The target is a bacterial DUF6922 domain-containing protein, possibly a single domain of it.

Target sequence: MQPIKFNKKLFWDYEISEDDLKKEDFLIFYISKVLNNGTLKDVLEIPIELIEKYIDRLNLSSRVRKFWEWYLRMR

Starting nanobody, numbered sequentially along the chain: DVQLVESGGGLVQPGGSLRLSCAASGRTISDYATGWFRQAPGKEREFVVAIILYFSIDDAVSLEGRFTISRDNAKNTVYLQINSLRPEDTAVYYCASPGRPYSIRPYREESMKYWGQGTLVTVSS

A model of the two together, with the target as the first chain:
């Protein structure tokens, strides 16, 4: 699986450690932030399999959640 | 004992591409960070990019997205794809890994315990 290219700019206001990058809870937080606030390029770095795996645990805005839940059902 | 062996270096023309390999033995690469460093003639060794579980870390501004790291867990190997090569990319490239699974910073030379021998990349001018 291709690694997700970490976008430091999206997290400029956070103190993020190397240990955080190894945690599942951080991965979920990162995906949520990207899907809510990231660019298309950032979104395309996220494997769809991870979005599907974590969809129920992601903290998404209503509009973003509706889109991704619809997309995952359709595919 | 942990060993890292780089390969894939060579002479290339500007604008070309190379794929470097870092084959590991004595540990499972998916459990540890792996970083690439480079040292140009007369310069200090510098961080290029690292892979940490789900993420890759680089200095996107200075590298302009030309360096892509990946891994193949079945072959216990990490790869560095270098695109749009420039003469200033000429250097010996090293892969490195920390001594513990949750070591401090993979992009700091001081955090790395195991180093490969290096592979030379020469970009003609």
């Amino acid at each position: 699986m291709q690694p997700i290219k970490f976008n430091k700019k999206l997290f400029w206001d956070y103190e993020i450690s190397e240990d955080d990058l190894k945690k599942e809870d951080f991965l979920i937080f990162y995906i949520s932030k990207v899907l809510n606030n990231g660019t298309l390029k950032d979104v395309l770095e996220i494997p769809i399999e991870l979005i599907e795996k974590y969809i129920d645990r992601l903290n998404l805005s209503s509009r973003v959640r509706k889109f991704w839940e619809w997309y995952l059902r359709m595919r | 004992d942990v060993q890292l062996v780089e390969s894939g270096g060579g002479l290339v023309q500007p604008g070309g591409s190379l794929r470097l390999s870092c084959a590991a033995s004595g540990r499972t690469i998916s459990d540890y960070a792996t970083g690439w460093f480079r040292q140009a003639p007369g310069k200090e060794r510098e961080f290029v990019v690292a892979i940490i579980l789900y993420f890759s870390i680089d200095d996107a501004v200075s590298l302009e997205g030309r360096f892509t790291i990946s891994r193949d867990n079945a072959k216990n190997t990490v790869y560095l794809q270098i695109n749009s090569l420039r003469p200033e990319d000429t250097a010996v490239y090293y892969c490195a890994s920390p001594g513990r699974p949750y070591s401090i910073r993979p992009y700091r030379e001081e955090s790395m315990k195991y180093w490969g021998q290096g592979t030379l990349v020469t970009v003609s001018s």

All structures and effects here come from a predictive model, and real binding may differ.

The first variant combined F55→R in the nanobody's CDR2 with S103→W in CDR3, and was a far poorer predicted binder than the starting template. F55 had nestled among the target's I4, F6, L21, F26, L27 and Y30, while S103 only grazed the target's E18. The variant could not be placed reliably. A charge in so hydrophobic a pocket is the likelier cause, although the mutations were not separated.

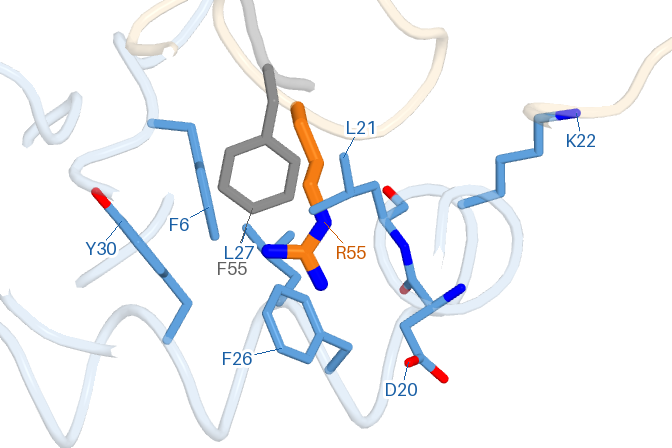
F55→R overlaid on the template's pose near target F6, L21, F26 and L27, with the old side chain gray, the new one orange and target residues blue. Throughout, dashed lines are the polar contacts of just the one model drawn; the text goes by what most predictions agree on, which may be fewer bonds.

With I57→P in CDR2 and I104→L in CDR3, computed binding went down sharply. I57 had rested against the target's L21 and I104 had brushed its E18, but now no dependable pose emerged. Proline restricts the backbone and lacks an amide hydrogen, so it may have distorted CDR2.

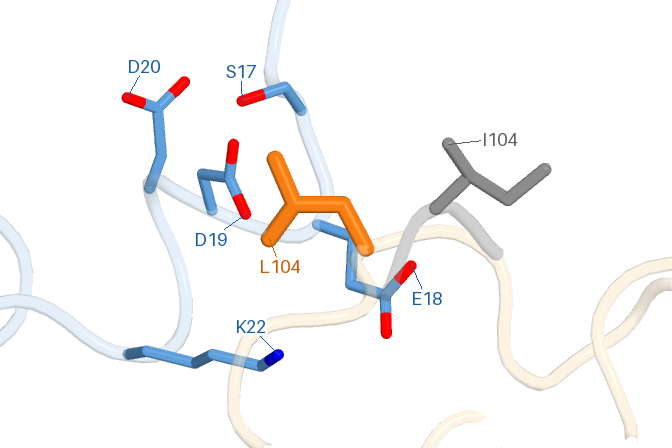
I104→L overlaid on the template's pose, near target S17, E18 and D19.

Together, F55→V, S56→I and R105→Y were predicted to impair binding severely, and the complex became uncertain. In the template, S56 lay against the target's P3 and made backbone-to-backbone hydrogen bonds with I4 and F6, while R105 in CDR3 had a backbone hydrogen bond to the target's E18. Valine would fill much less of the F55 pocket, though any of these mutations could have contributed.

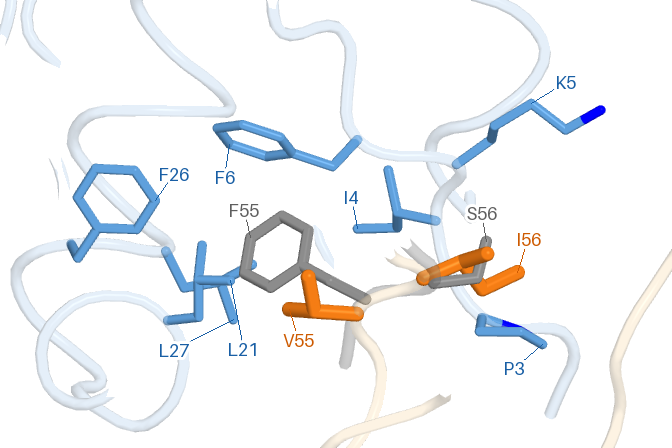
F55→V and S56→I overlaid on the template's pose, with target P3, I4, F6 and L27.

Y54→W, alone in CDR2, gave a much poorer predicted binder with no clear docking position. The tyrosine had touched the target's M1 and L27, and its backbone was hydrogen-bonded to that of I4. Tryptophan is also aromatic, so its greater bulk or different shape may have been the difficulty.

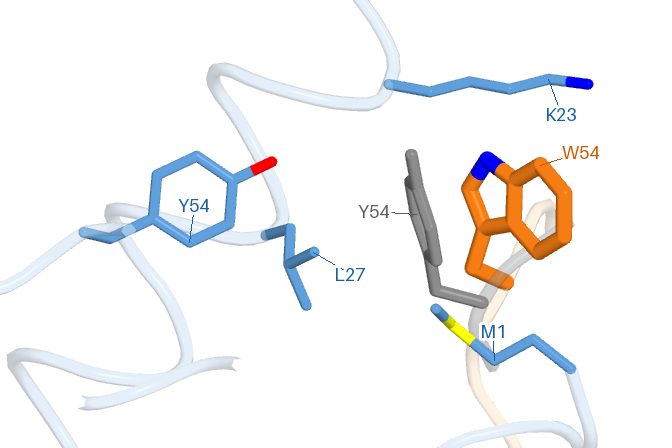
Y54→W in the nanobody, near target M1, K23 and L27.

Computed binding fell steeply with I52→P in CDR2 plus P101→M and R105→Y in CDR3. I52 had leaned on the target's L21 and K22, P101 had just reached K22, and R105 had hydrogen-bonded to E18. No convincing pose remained. Adding one proline and removing another could have reshaped both loops.

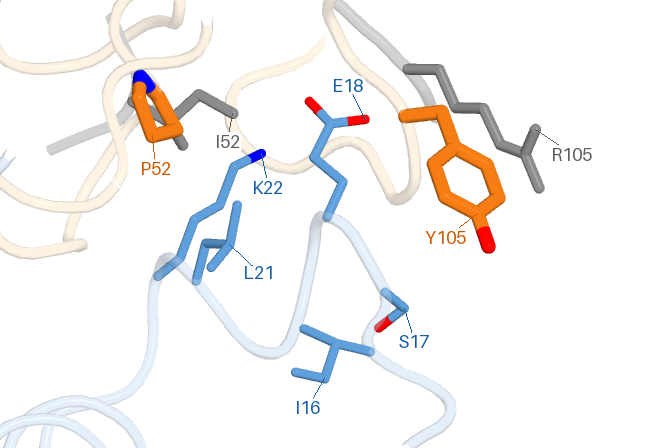
R105→Y and I52→P overlaid on the template's pose, with target E18, L21 and K22.

S56→Y by itself was predicted to impair binding. The serine had contacted the target's P3 and paired with the backbone of I4 and F6, whereas the variant's placement was unreliable. Tyrosine can make the same backbone bonds, so the contacts leave this loss unexplained.

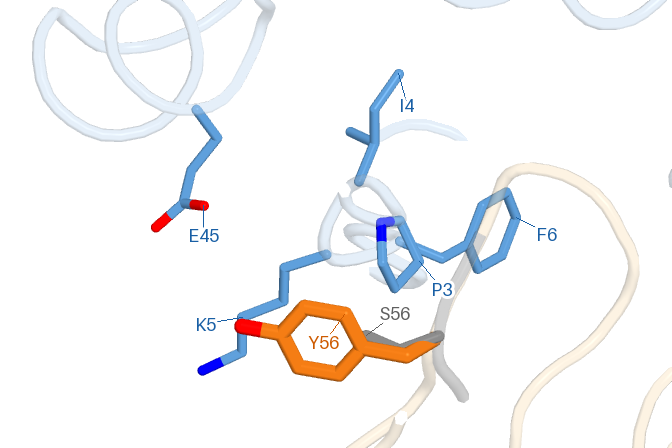
S56→Y beside target P3, I4, K5 and F6.

Pairing L53→R with S56→Y in CDR2 produced a better predicted binder, which became the template. R53 lay against the target's K22, as leucine had. Y56 kept the backbone bonds to I4 and F6, and its packing extended from P3 to I4 and K5. The nanobody's Y54 also gained contact with the target's K22, K23 and E24. Since S56→Y alone had been unfavorable, the benefit depended on changing position 53, perhaps because the loop could then settle differently.

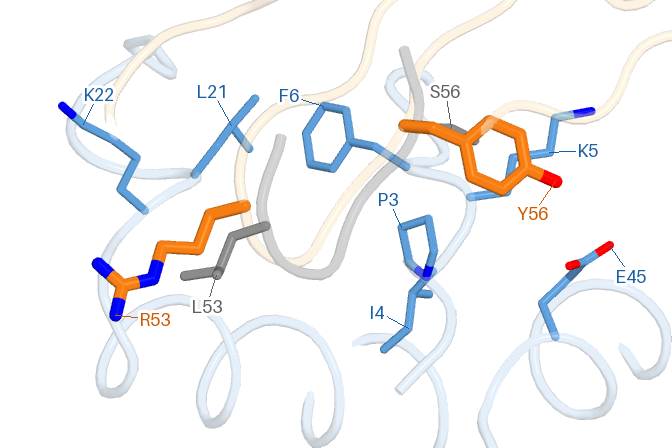
S56→Y and L53→R with target P3, I4, K5 and K22.

On this template, Y56→E with P101→N sent computed binding down. E56 retained the backbone bonds and its contact with the target's P3 and K5, but no longer packed against I4. N101 lost the proline's light contact with the target's E18, D19 and K22. Elsewhere, the nanobody's Y54 let go of K22 and K23, and its D58 lost a salt bridge to K5. An acid beside a target lysine apparently did not make up for these losses.

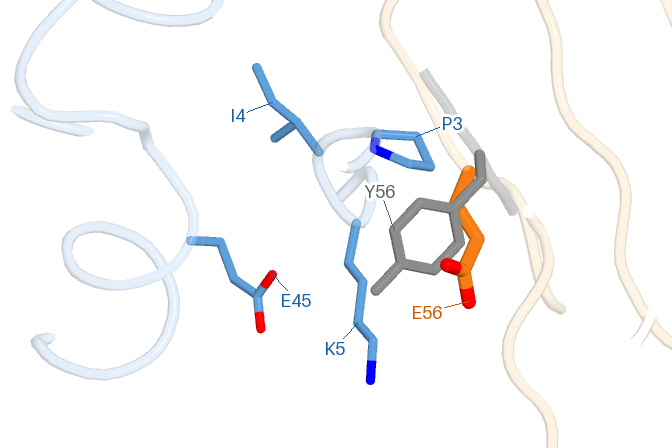
Y56→E near target P3, I4 and K5.

The CDR3 mutations P98→E, S103→D and M112→Y were jointly predicted to improve binding, and all were carried forward. Where P98 had only skimmed the target's E18, E98 formed a salt bridge with its K22. D103 traded the serine's faint contact with E18 for a backbone hydrogen bond to the target's D19, although this brought like charges close. Position 112 had no lasting target contact before or after. The salt bridge is an appealing explanation, but no variant isolated it.

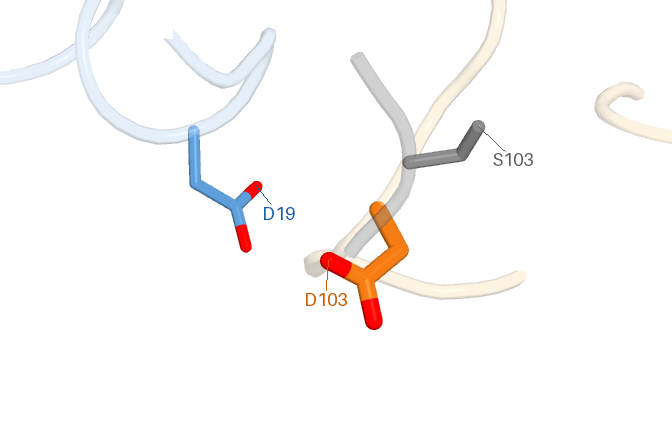
S103→D next to target D19.

Y54→D made a poorer predicted binder than the updated template. Aspartate preserved the backbone bond to the target's I4 and the contact with L27, but gave up the ring's packing against K22, K23 and E24. The carbon chains of lysine and glutamate offer a surface for an aromatic ring, which a short acid probably could not cover.

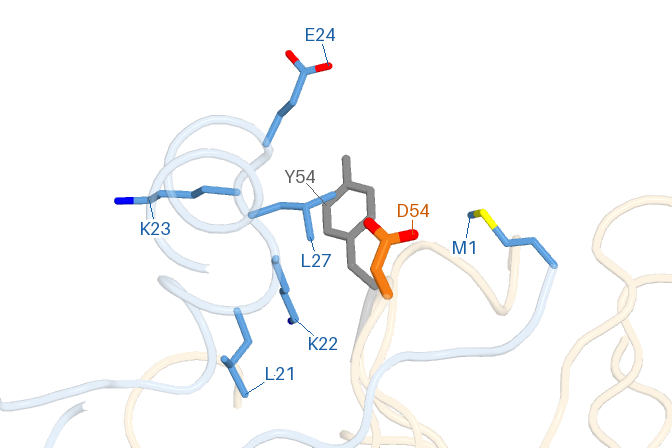
Y54→D with target K22, K23, E24 and L27.

When R53→L, Y54→D and Y56→S were combined, computed binding dropped a long way and the pose became doubtful. The template's R53 had touched the target's K22, Y54 had spanned K22 to E24 and L27, and Y56 had covered P3 to K5. This variant reversed a favorable pair of mutations and added an unfavorable one, probably leaving CDR2 too little packing.

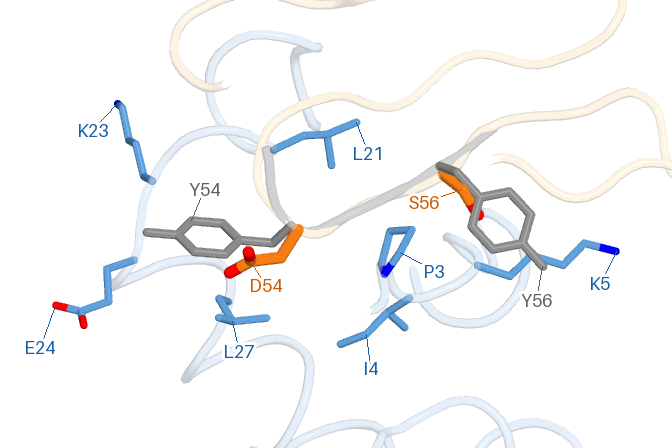
Y54→D and Y56→S overlaid on the template's pose, with target P3, I4, K5, E24 and L27.

Y54→T was predicted to impair binding greatly. The backbone bond to the target's I4 survived, but the packing against K22, K23, E24 and L27 all disappeared. With aspartate and threonine apparently too small, and tryptophan unfavorable in the starting design, this site seemed to need something close to tyrosine's shape.

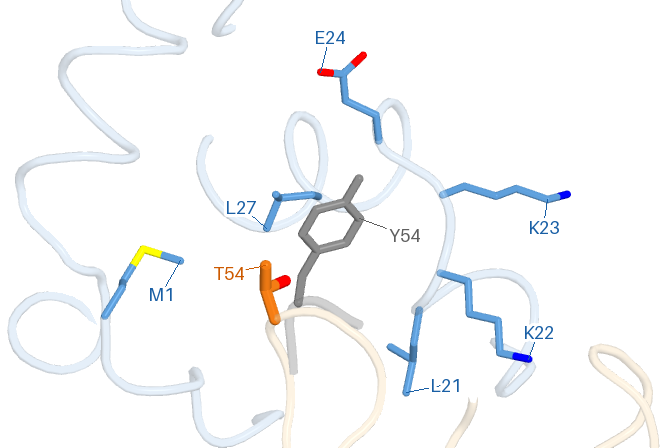
Y54→T near target K22, K23, E24 and L27.

On its own, F55→V gave a far poorer predicted binder that could not be docked with any certainty. The phenyl ring had reached the target's I4, F6, L21, F26, L27 and Y30. Valine is hydrophobic too, which suggests that the pocket needed to be filled, and that a merely nonpolar side chain was insufficient.

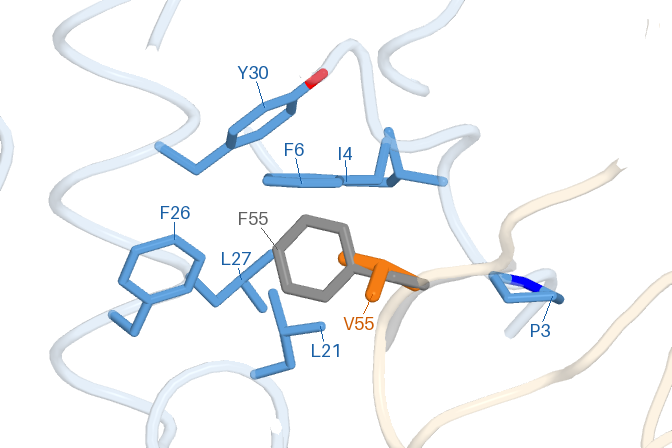
F55→V amid target I4, F6, L21, F26, L27 and Y30.

Computed binding went up with R53→G, and this variant became the template. Arginine had packed against the target's K22, whereas glycine made only glancing contact with L21 and K22. The gains were elsewhere in the nanobody: D31 in CDR1 formed a backbone hydrogen bond to K22, I52 reached E18, and the Y54 backbone bonded to that of L21. Glycine's small size and flexibility may have let the loop sit closer, and it also removed a positive charge beside a lysine. The earlier benefit of arginine may therefore have come from replacing leucine.

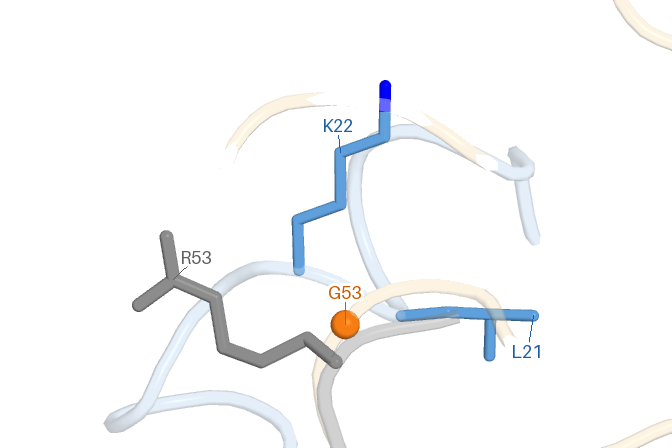
R53→G beside target L21 and K22.

G53→L, Y56→A and R105→Y together yielded a much poorer predicted binder, without a trustworthy pose. In the template, G53 scarcely met the target, Y56 covered its P3, I4 and K5, and R105 no longer held any consistent contact. Restoring bulk at 53 and removing the ring at 56 could each have disturbed CDR2, but their shares are unknown.

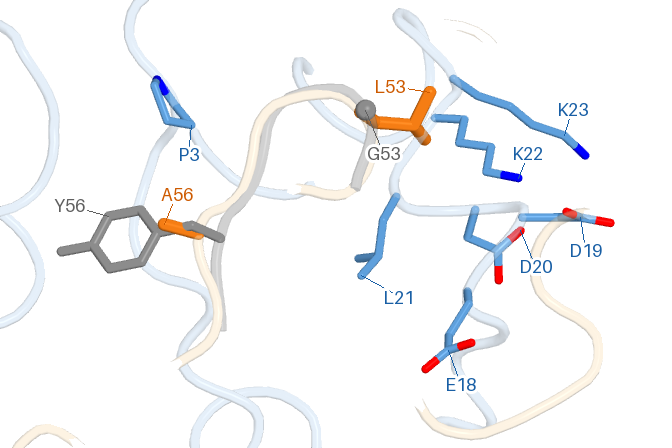
Y56→A and G53→L overlaid on the template's pose, with target P3, L21 and K22.

Y56→I lowered computed binding. Like glutamate before it, isoleucine kept the backbone bonds to the target's I4 and F6 and the contact with P3 and K5, yet lost the packing against I4. Once position 53 had changed, a broad ring seemed to cover this stretch best.

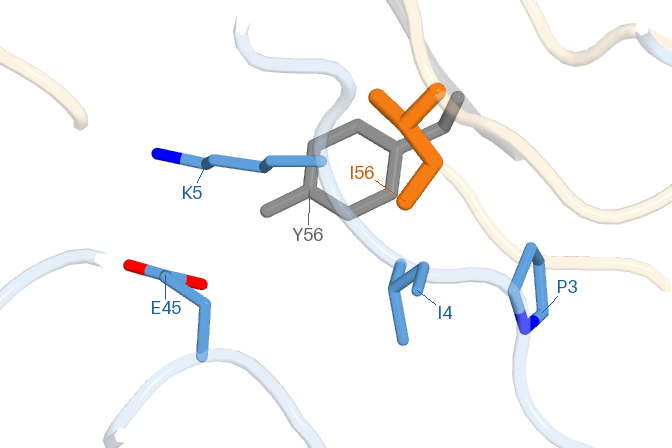
Y56→I with target P3, I4 and K5.

Y32→F in CDR1 left predicted binding essentially unchanged, and the template kept its tyrosine. Either ring made only marginal contact with the target's K22, so the hydroxyl appeared to contribute little.

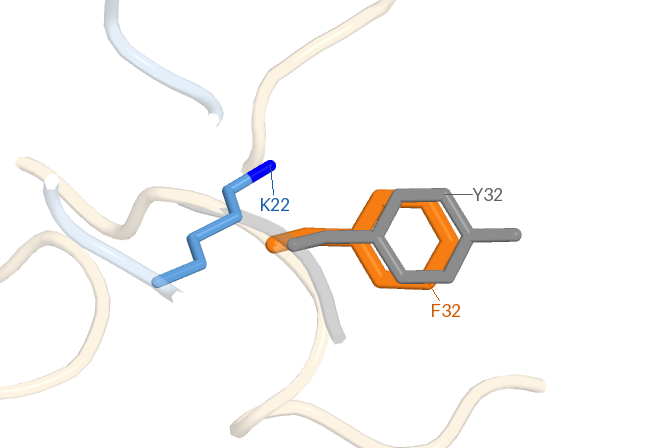
Y32→F near target K22.

I52→W was predicted to impair binding heavily. Isoleucine had fitted against the target's E18, L21 and K22, while tryptophan kept E18 and L21 but lost K22. The larger ring may have upset the fit around this lysine, which the nanobody's D31, Y54 and E98 also engaged in the template.

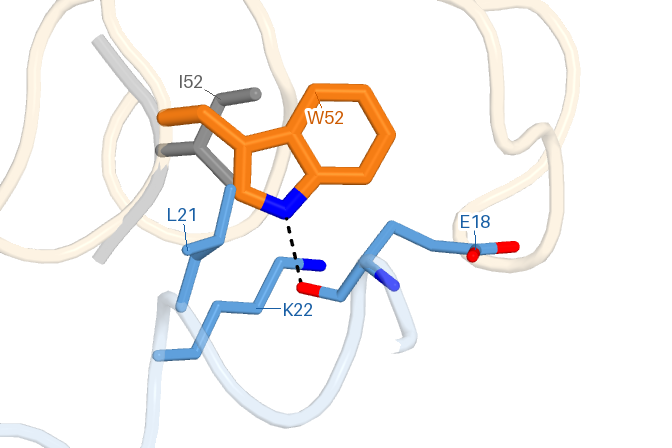
I52→W with target E18, L21 and K22.

The best design overall was thus the template that emerged from R53→G. It differed from the start by L53→G, S56→Y, P98→E, S103→D and M112→Y, and was a far better predicted binder, with a confidently modelled interface.

Final nanobody: DVQLVESGGGLVQPGGSLRLSCAASGRTISDYATGWFRQAPGKEREFVVAIIGYFYIDDAVSLEGRFTISRDNAKNTVYLQINSLRPEDTAVYYCASEGRPYDIRPYREESYKYWGQGTLVTVSS

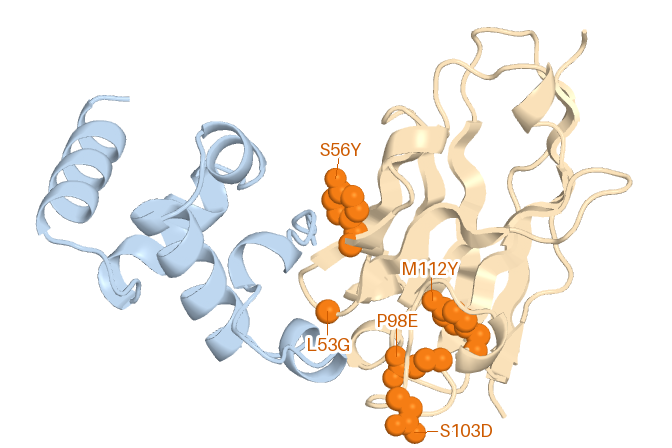
The whole final complex, with the target pale blue, the nanobody pale orange and the side chains that differ from the start as orange spheres.

For this target, the predictions favor an interface carried by aromatic residues in CDR2. The nanobody's F55 filled the hydrophobic pocket formed by the target's I4, F6, L21, F26, L27 and Y30. Y54 lay over the target's K22, K23, E24 and L27, and Y56 covered P3 to K5, with tyrosine at 56 favored only once L53 had been replaced. The backbones of these tyrosines bonded to the target's I4, F6 and L21, but backbone bonding alone did not preserve computed binding when a ring was lost.

Around this core, the predictions favor glycine at nanobody position 53 and a medium-sized aliphatic side chain, isoleucine, at 52. An acid at 98 paired with the target's K22, though its benefit was seen only alongside D103 and Y112. They argue against shrinking any of the CDR2 aromatics, tryptophan at 52 or 54, and aspartate at 54. A charge at 55 and proline at 52 or 57 also look best avoided, although these were tested only in combination with other mutations.